Side-chain changes in an antibody Fv modelled against a Flavobacteriales DUF2132 protein

A lone tryptophan marked the site on the target, a DUF2132 domain-containing protein from a Flavobacteriales bacterium. It lay in a helical surface beside a basic N-terminal segment. All structures and outcomes below came from computation, and none was confirmed by experiment.

Target sequence: MKRKTLVVMILELVEEYGWKELSELTRVSTFRKSPDFTTSLKYLHKTPSAKKKVEDLYFKMVTEKDSGNSIAVFSSVACEVYL

Starting Fv: VH: QVQLPESGPRLVKPSETLSLTCSVSGESITSRYIFWTWIRQHPGKGLEWIGNIFYNGDTNYSPSLKTRLTISIDTSKNQFYLRLNSATAADTAVYYCARLRFTKGEDYDDIGHIDVWGQGTTVTVSS VL: DIVMTQSPLSLPVTPGEPASISCRSSQSYYDEDLKNSADWYLQKPGQSPQLLIYLASKRASGVPDRFSGSGSGTYFTLKISRVEAEDVGVYYCMQDIFLLATFGQGTKVEIK

Predicted starting complex, target first:
């Protein structure tokens, strides 16, 4: 899979989860407090740890859709089990 | 072939709302990786970005216009809209709609480019 | 709040002569994803703008190879190796880092 730009990743993640759930899954409060693309992109660009959380979630989302599997996912925000 | 015709009143009175429509043809307005964009050009002057909208309704606005500006989208009509409240003569310009497109896949740059422009519509704000 | 500053603002040329236009951004983002952060547009008389160069150096479809772009970070250059009469118009640089687009002031290229 070719690397996606941060803009593309955020677009697809927001489309899939929305800003509120994206904040919960990544533990990035900026997505809840300032749910807009410009603020979020500025924050992620300045904050490598948050950028990595977004990248990891994006990769996981893409992998799960490609495989078609329901996979249990543990999150530091809330422990959720996927069927 | 994507086309972006602008429409709306060509004359607006001061203090009234400037309202324009961009009708997207040849492509769905819900196409991924696109921000639908408004740009204006004052008489004899350069290009000024106004704002853009993603098909889910999320917007980004020019800081100088943000307090008066609303950009909205109607996916069922394949249209997006510009509303600029409290118009003044300083809002007289040619208004363009445009397609800001992000390339999927090959480049690592987070930079879009405007690859389609409307023909522009002149709006005059005058008593 | 990124400002794009073009130089020169007016550029009279003789056909066959080279031309060079510069654009400086007020901020530098030296991430690999942002370093090629400028596009170039041409607005010919009476027309809408059209894309010439994107990602600082890539020519848009149908753009002649006499047009070239270079630069990264805060300083970008558009060059026309041999100006033709059809190249007259106003050239704009633009950046859209973080989805906040800003244009340079424009450079008017005209035959002297």
């Amino acid at each position: 899979m070719k690397r996606k730009t941060l803009v593309v990743m955020i677009l697809e993640l927001v489309e899939e989860y929305g800003w509120k759930e994206l904040s919960e899954l990544t533990r990035v409060s900026t997505f809840r407090k300032s749910p807009d693309f410009t603020t979020s992109l500025k924050y992620l660009h300045k904050t490598p740890s948050a950028k990595k959380k977004v990248e990891d979630l994006y990769f996981k989302m893409v992998t799960e859709k490609d495989s078609g599997n329901s996979i249990a996912v543990f999150s530091s925000v809330a422990c959720e089990v996927y069927l | 072939q994507v086309q972006l015709p602008e429409s709306g009143p060509r004359l607006v009175k001061p203090s009234e709302t400037l309202s324009l429509t961009c009708s997207v043809s040849g492509e769905s307005i819900t196409s991924r990786y696109i921000f639908w964009t408004w740009i204006r050009q004052h008489p004899g002057k350069g290009l000024e970005w106004i704002g853009n909208i993603f098909y889910n309704g999320d917007t980004n606005y020019s800081p100088s216009l943000k307090t008066r500006l609303t950009i909205s989208i109607d996916t069922s009509k394949n249209q997006f809209y510009l509303r600029l409240n409290s118009a003044t003569a300083a809002d007289t310009a040619v208004y363009y709609c445009a397609r800001l497109r992000f390339t999927k896949g090959e480049d690592y740059d987070d930079i879009g480019h405007i690859d389609v422009w409307g023909q522009g519509t002149t709006v005059t704000v005058s008593s | 709040d990124i400002v794009m500053t073009q130089s020169p603002l007016s550029l009279p040329v003789t056909p066959g002569e080279p031309a060079s236009i510069s654009c400086r951004s007020s901020q530098s983002y030296y991430d690999e994803d942002l370093k090629n952060s400028a596009d170039w547009y041409l607005q010919k008389p009476g027309q809408s703008p059209q894309l010439l160069i994107y990602l600082a150096s890539k020519r848009a479809s149908g753009v002649p190879d006499r047009f070239s772009g270079s630069g990264s970070g805060t300083y970008f250059t558009l060059k026309i190796s041999r100006v033709e009469a059809e190249d007259v118009g106003v050239y704009y640089c633009m950046q859209d880092i973080f989805l906040l687009a800003t244009f340079g002031q424009g450079t008017k290229v005209e035959i002297k």

Numbering is sequential along each chain. Binder residues are marked VH or VL, and all others belong to the target. Each variant was compared with the parent sequence, the best design up to that point.

In terms of predicted binding, VH F54Y with VL F98Y made the binder superior to the starting Fv. In CDR-H2, VH Tyr54 kept the phenylalanine's packing on Leu11 and Phe37 and added a hydrogen bond to Glu15. In CDR-L3, VL Tyr98 still lay against Leu41, Lys42 and His45, its backbone bonded to Thr38. The new polar contact may have helped, although the changes were not separated. Both were carried forward.

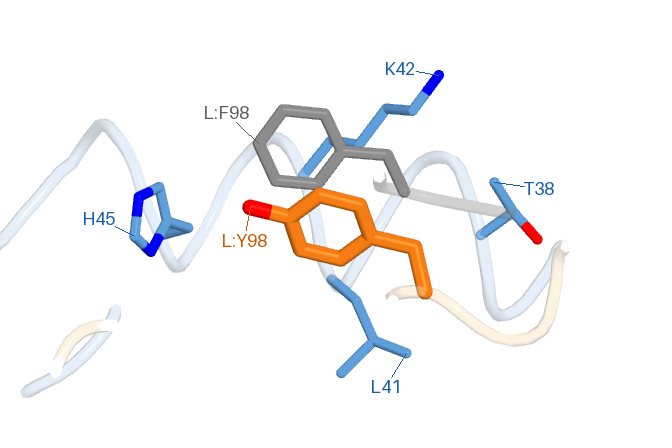
VL F98Y beside Thr38, Leu41, Lys42 and His45, with the old side chain gray, the new one orange and target residues blue. Here and below, any dashes link polar atoms that lie close in one sampled model; the text counts only contacts that most of the models share.

The binder was next modified through VH N56S and VL L100M, and its predicted affinity held steady. VH Asn56 had only grazed Val14, and serine made no lasting contact. VL Met100 rested on Thr38 as leucine had. Neither change was kept.

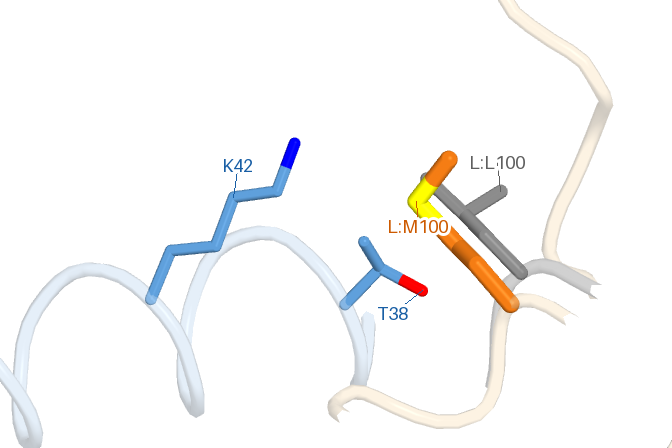
VL L100M near Thr38 and Lys42.

The modelled affinity of the VH Y33L and D58S variant sank far below that of the parent sequence. In CDR-H1, VH Tyr33 had packed against Glu12 and hydrogen-bonded to it, whereas leucine merely brushed Val8 and Leu11. VH Ser58 kept the aspartate's hydrogen bond to Trp19 and its contact with Phe37, but no longer packed on the tryptophan. Either loss could have contributed.

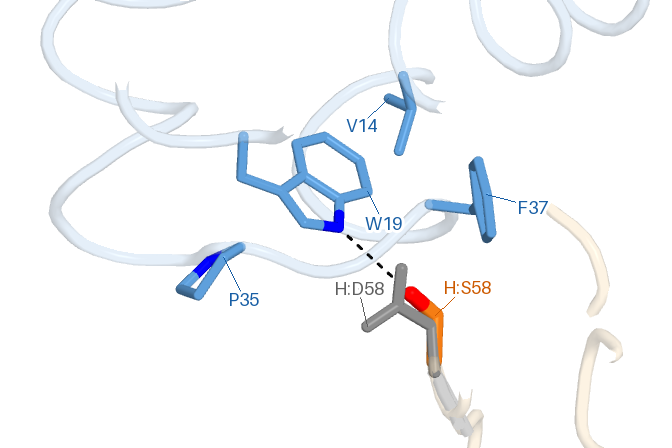
VH D58S with Val14, Trp19, Pro35 and Phe37.

The combination of VH Y54F, D110Y and I111Y seemed to hurt predicted binding. VH Phe54 lacked the hydroxyl that had bonded to Glu15. In CDR-H3, VH Tyr110 exchanged the aspartate's hydrogen bonds to Thr5 and the Val7 backbone for packing on Lys4 and Val8, apparently a poor trade. VH residue 111 made no stable contact in either form.

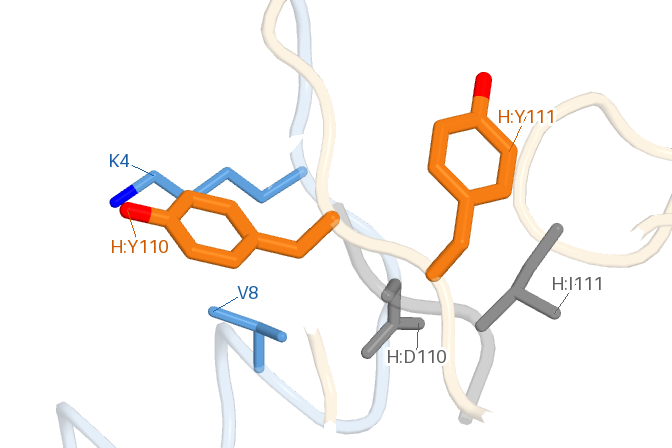
VH D110Y and I111Y with Lys4 and Val8, the old binder superimposed on the new pose.

For binding the target, VH Y55K was predicted to make the binder better than the parent sequence. The tyrosine had scarcely reached Glu15, while the flexible, positively charged lysine formed a salt bridge with it. VH Arg32 also gained a salt bridge to Glu12. VH Tyr54 lost its hold on Glu15, which suggested that charge pairing more than compensated on this acidic face. The change was carried forward.

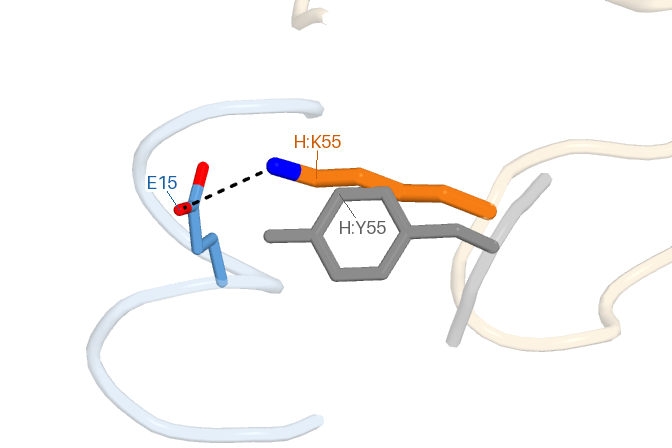
VH Y55K and Glu15.

With VH D58Y, VH E106N and VL D31R, the computed affinity fell sharply. VH Tyr58 packed on Val14, Trp19 and Phe37 but gave up the hydrogen bond to Trp19. In CDR-L1, VL Asp31 had formed a salt bridge with Lys51, and arginine put a like charge there instead. VH residue 106 was marginal before and after. Repulsion and the lost polar contacts were plausible causes.

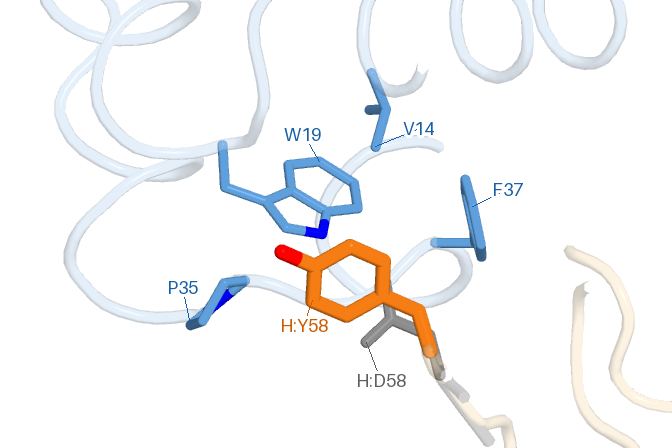
VH D58Y among Val14, Trp19, Pro35 and Phe37.

The predicted affinity of the VH N60S and G105Y variant rose above that of the parent sequence. VH Ser60 preserved the asparagine's hydrogen bond to Thr38. VH Gly105 had made a backbone hydrogen bond to Lys2, whereas tyrosine packed against Lys2 and Lys4. A ring can cover the aliphatic stems of lysines, which may explain the gain. Both changes were carried forward.

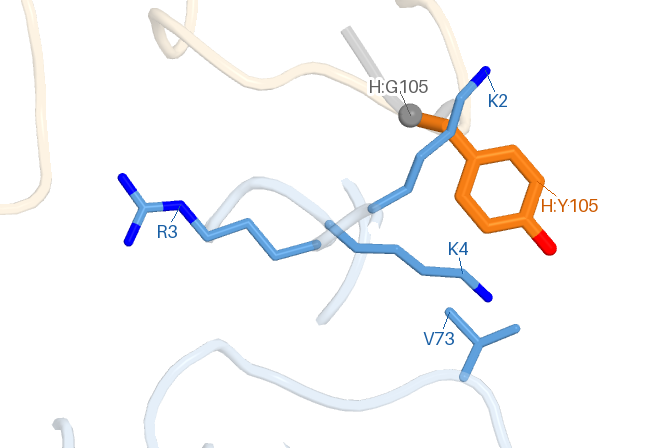
VH G105Y with Lys2, Arg3, Lys4 and Val73.

VL Y98G appeared to weaken binding in the model. The backbone hydrogen bond to Thr38 survived, but the packing on Leu41, Lys42 and His45 disappeared with the ring. As this was the only change, the side chain seemed to be contributing in this parent sequence.

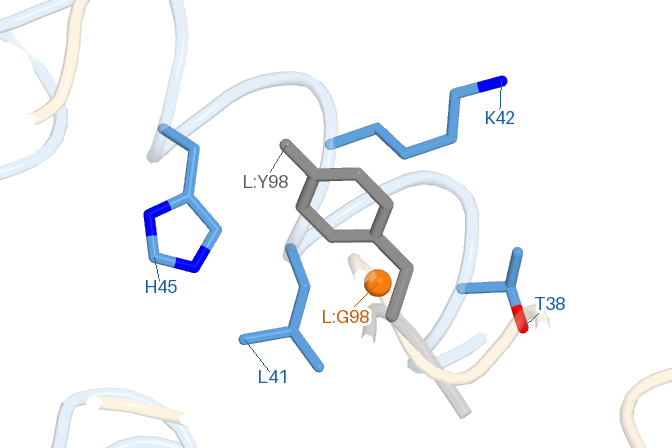
VL Y98G opposite Thr38, Leu41, Lys42 and His45.

In terms of modelled binding, VH E106T, VL L99N and VL L100Q left the binder on par with the parent sequence. VH Thr106 kept the backbone pairing with Arg3 but lost the glutamate's contact with Thr5, and VL Gln100 stayed on Thr38. VL Asn99 gave up the leucine's packing on Phe37 and Leu41, and the contacts did not show why this cost so little. None was kept.

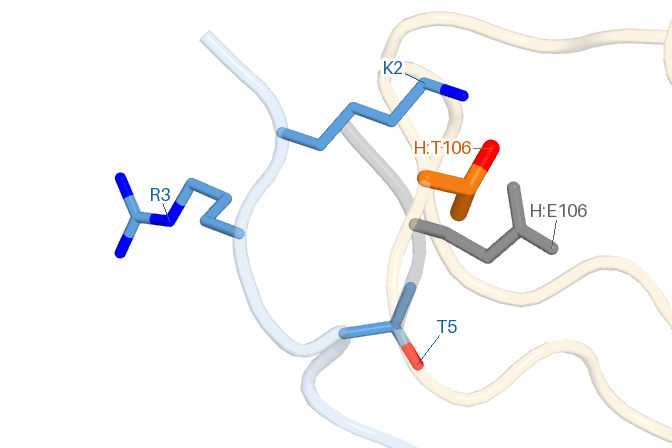
VH E106T alongside Lys2, Arg3 and Thr5.

The binder was then altered through VH F35P and VL L99Y, and its expected affinity dropped steeply. VH Phe35 had rested on Leu11 and Phe37, and proline made no lasting contact. VL Tyr99 retained the leucine's contacts and reached Val7, while VL Asp31 lost its salt bridge to Lys51. Removing a ring from the hydrophobic patch was a likely cause, though proline may also have strained the backbone.

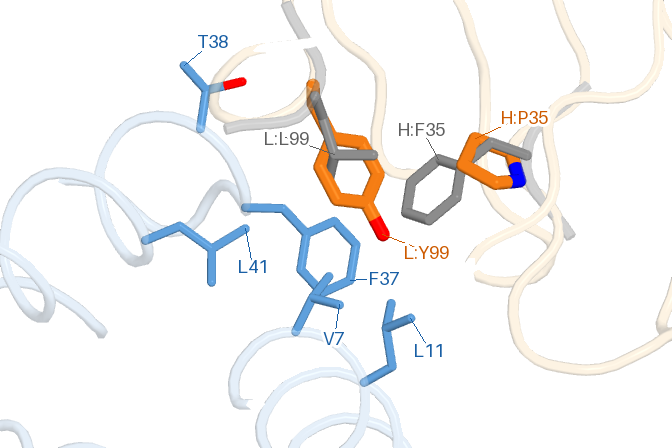
VL L99Y and VH F35P with Val7, Leu11, Phe37, Thr38 and Leu41.

The predicted affinity of the VL Y98W variant stayed level with that of the parent sequence. Tryptophan reproduced the tyrosine's packing on Leu41, Lys42 and His45 and its backbone bond to Thr38. The larger ring found no new partner and was not adopted.

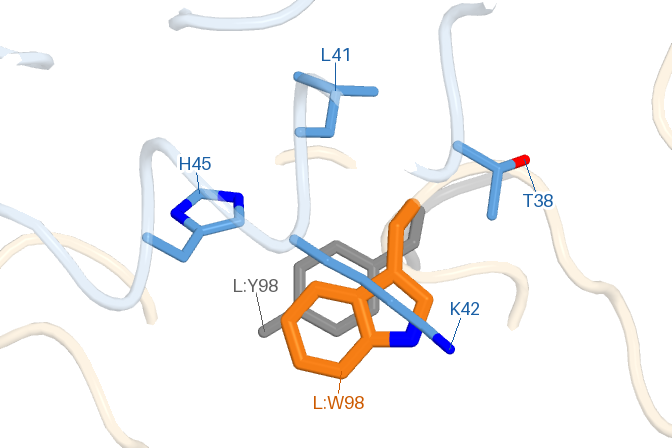
VL Y98W against Thr38, Leu41, Lys42 and His45.

Together, VH R32Y, D58L and F102D seemed to hurt predicted binding severely. Replacing VH Arg32 removed salt bridges to Glu12 and Glu15. VH Leu58 packed on Trp19 and Phe37 but could not hydrogen-bond through its side chain. VH Asp102 put a charge where phenylalanine had covered Val7, and made only glancing contact. Each change looked like a chemical mismatch, but their shares were unknown.

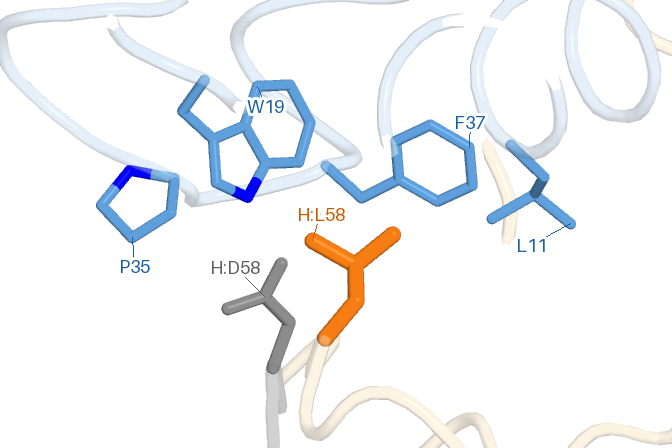
VH D58L near Leu11, Trp19, Pro35 and Phe37.

For modelled binding, VH Y33H, D58N and D110G made the binder superior to the parent sequence. VH His33 kept the tyrosine's contacts with Val8 and Glu12, including the hydrogen bond, and added Leu11. VH Asn58 kept the bond to Trp19, packed on its ring and also bonded to the Pro35 backbone, as an amide can and a carboxylate cannot. VH Gly110 shed the aspartate's contacts with Leu6 and Val7 but held Thr5 through its backbone. No single change could be credited, and all three were carried forward.

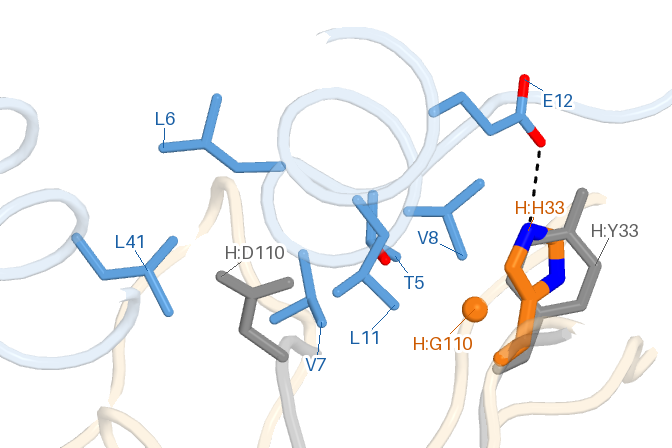
VH Y33H and D110G with Thr5, Leu6, Val7, Val8, Leu11, Glu12 and Leu41.

After VH F102I, VL D33N and VL Y98G were introduced, the computed affinity held steady. VH Ile102 covered Val7 as phenylalanine had. VL Asn33 lost the aspartate's contacts with Leu6 and Lys51, but no longer set a negative charge near Glu55. VL Gly98 again retained only the bond to Thr38. New backbone bonds from VH Thr103 and Lys104 to Thr5 may have offset these losses, so the cost of removing the ring seemed to depend on context. The changes were not kept.

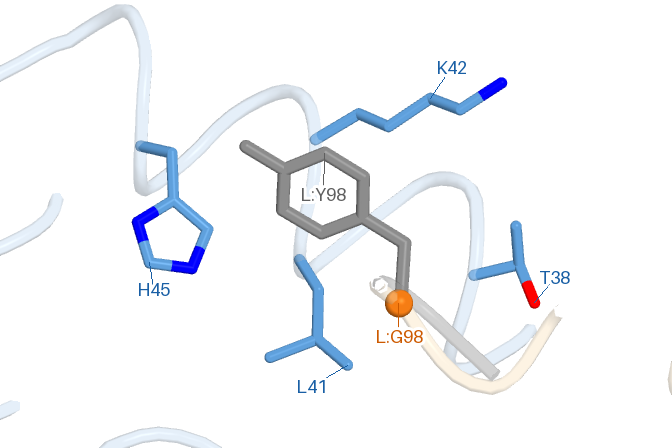
VL Y98G facing Thr38, Leu41, Lys42 and His45.

The predicted affinity of the variant with VH H33M, VH D107E and VL Y98P sank far below that of the parent sequence. VH Met33 kept Val8 but lost Leu11 and Glu12, and VH Glu107 lost the backbone pairing with Arg3. VL Pro98 retained Thr38 and Leu41 but not Lys42 or His45. The pose shifted and VH Arg32 lost its salt bridge to Glu15, so the damage was probably distributed.

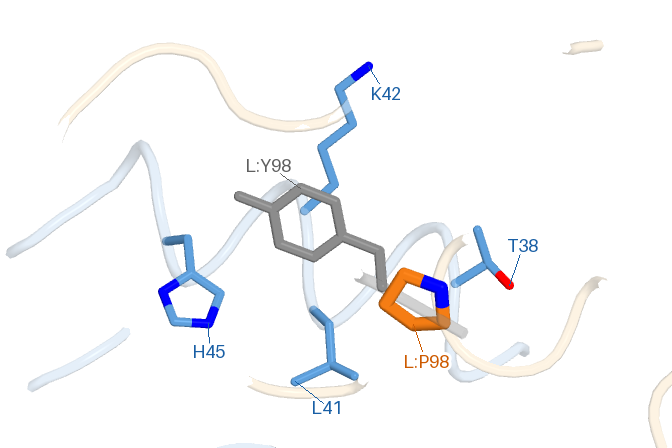
VL Y98P with Thr38, Leu41, Lys42 and His45.

VH Y54R with VL L34I appeared to harm binding greatly in the model. VH Arg54 formed a salt bridge with Glu15 but abandoned Leu11 and Phe37, and VH Arg32 lost its own bridge to Glu15. VL Ile34 packed on His45, whereas leucine had only skimmed the target. The added positive charge apparently displaced an existing salt bridge while sacrificing hydrophobic contact.

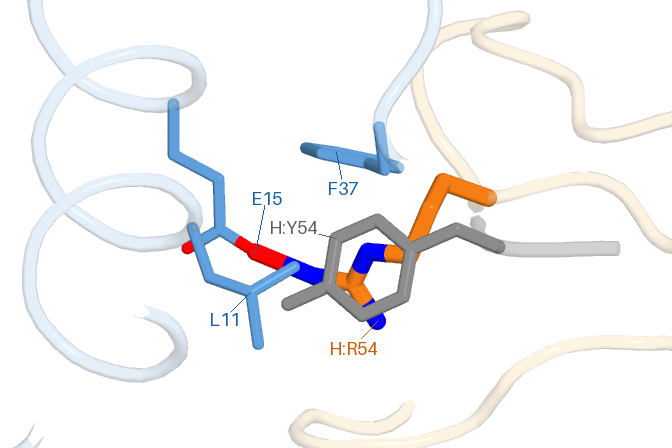
VH Y54R with Leu11, Glu15 and Phe37.

The best design overall combined VH Y33H, F54Y, Y55K, D58N, N60S, G105Y and D110G with VL F98Y. It was predicted to bind far better than the starting Fv, and its interface was modelled with confidence.

Final Fv: VH: QVQLPESGPRLVKPSETLSLTCSVSGESITSRHIFWTWIRQHPGKGLEWIGNIYKNGNTSYSPSLKTRLTISIDTSKNQFYLRLNSATAADTAVYYCARLRFTKYEDYDGIGHIDVWGQGTTVTVSS VL: DIVMTQSPLSLPVTPGEPASISCRSSQSYYDEDLKNSADWYLQKPGQSPQLLIYLASKRASGVPDRFSGSGSGTYFTLKISRVEAEDVGVYYCMQDIYLLATFGQGTKVEIK

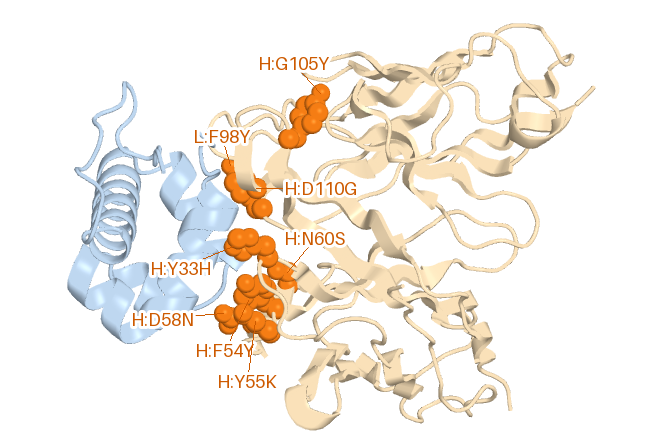
The final complex, with the target pale blue, the binder pale orange and side chains that differ from the start as orange spheres.

The predictions favored aromatic rings at VH 35 and 54 over Leu11 and Phe37, and a hydrophobic residue at VH 102 against Val7. Glu12 and Glu15 were best met by positive charges at VH 32 and 55 and a hydrogen-bonding ring at VH 33. Trp19 suited a compact polar residue at VH 58, with asparagine in the best design, and Thr38 accepted serine at VH 60. Tyrosine or tryptophan at VL 98 covered Leu41, Lys42 and His45, while CDR-H3 held the N-terminal segment largely through its backbone. The predictions disfavored, although only in combined changes, aliphatic residues at VH 33, bulky ones at VH 58, proline at VH 35, charges placed against the hydrophobic patch and a positive charge facing Lys51.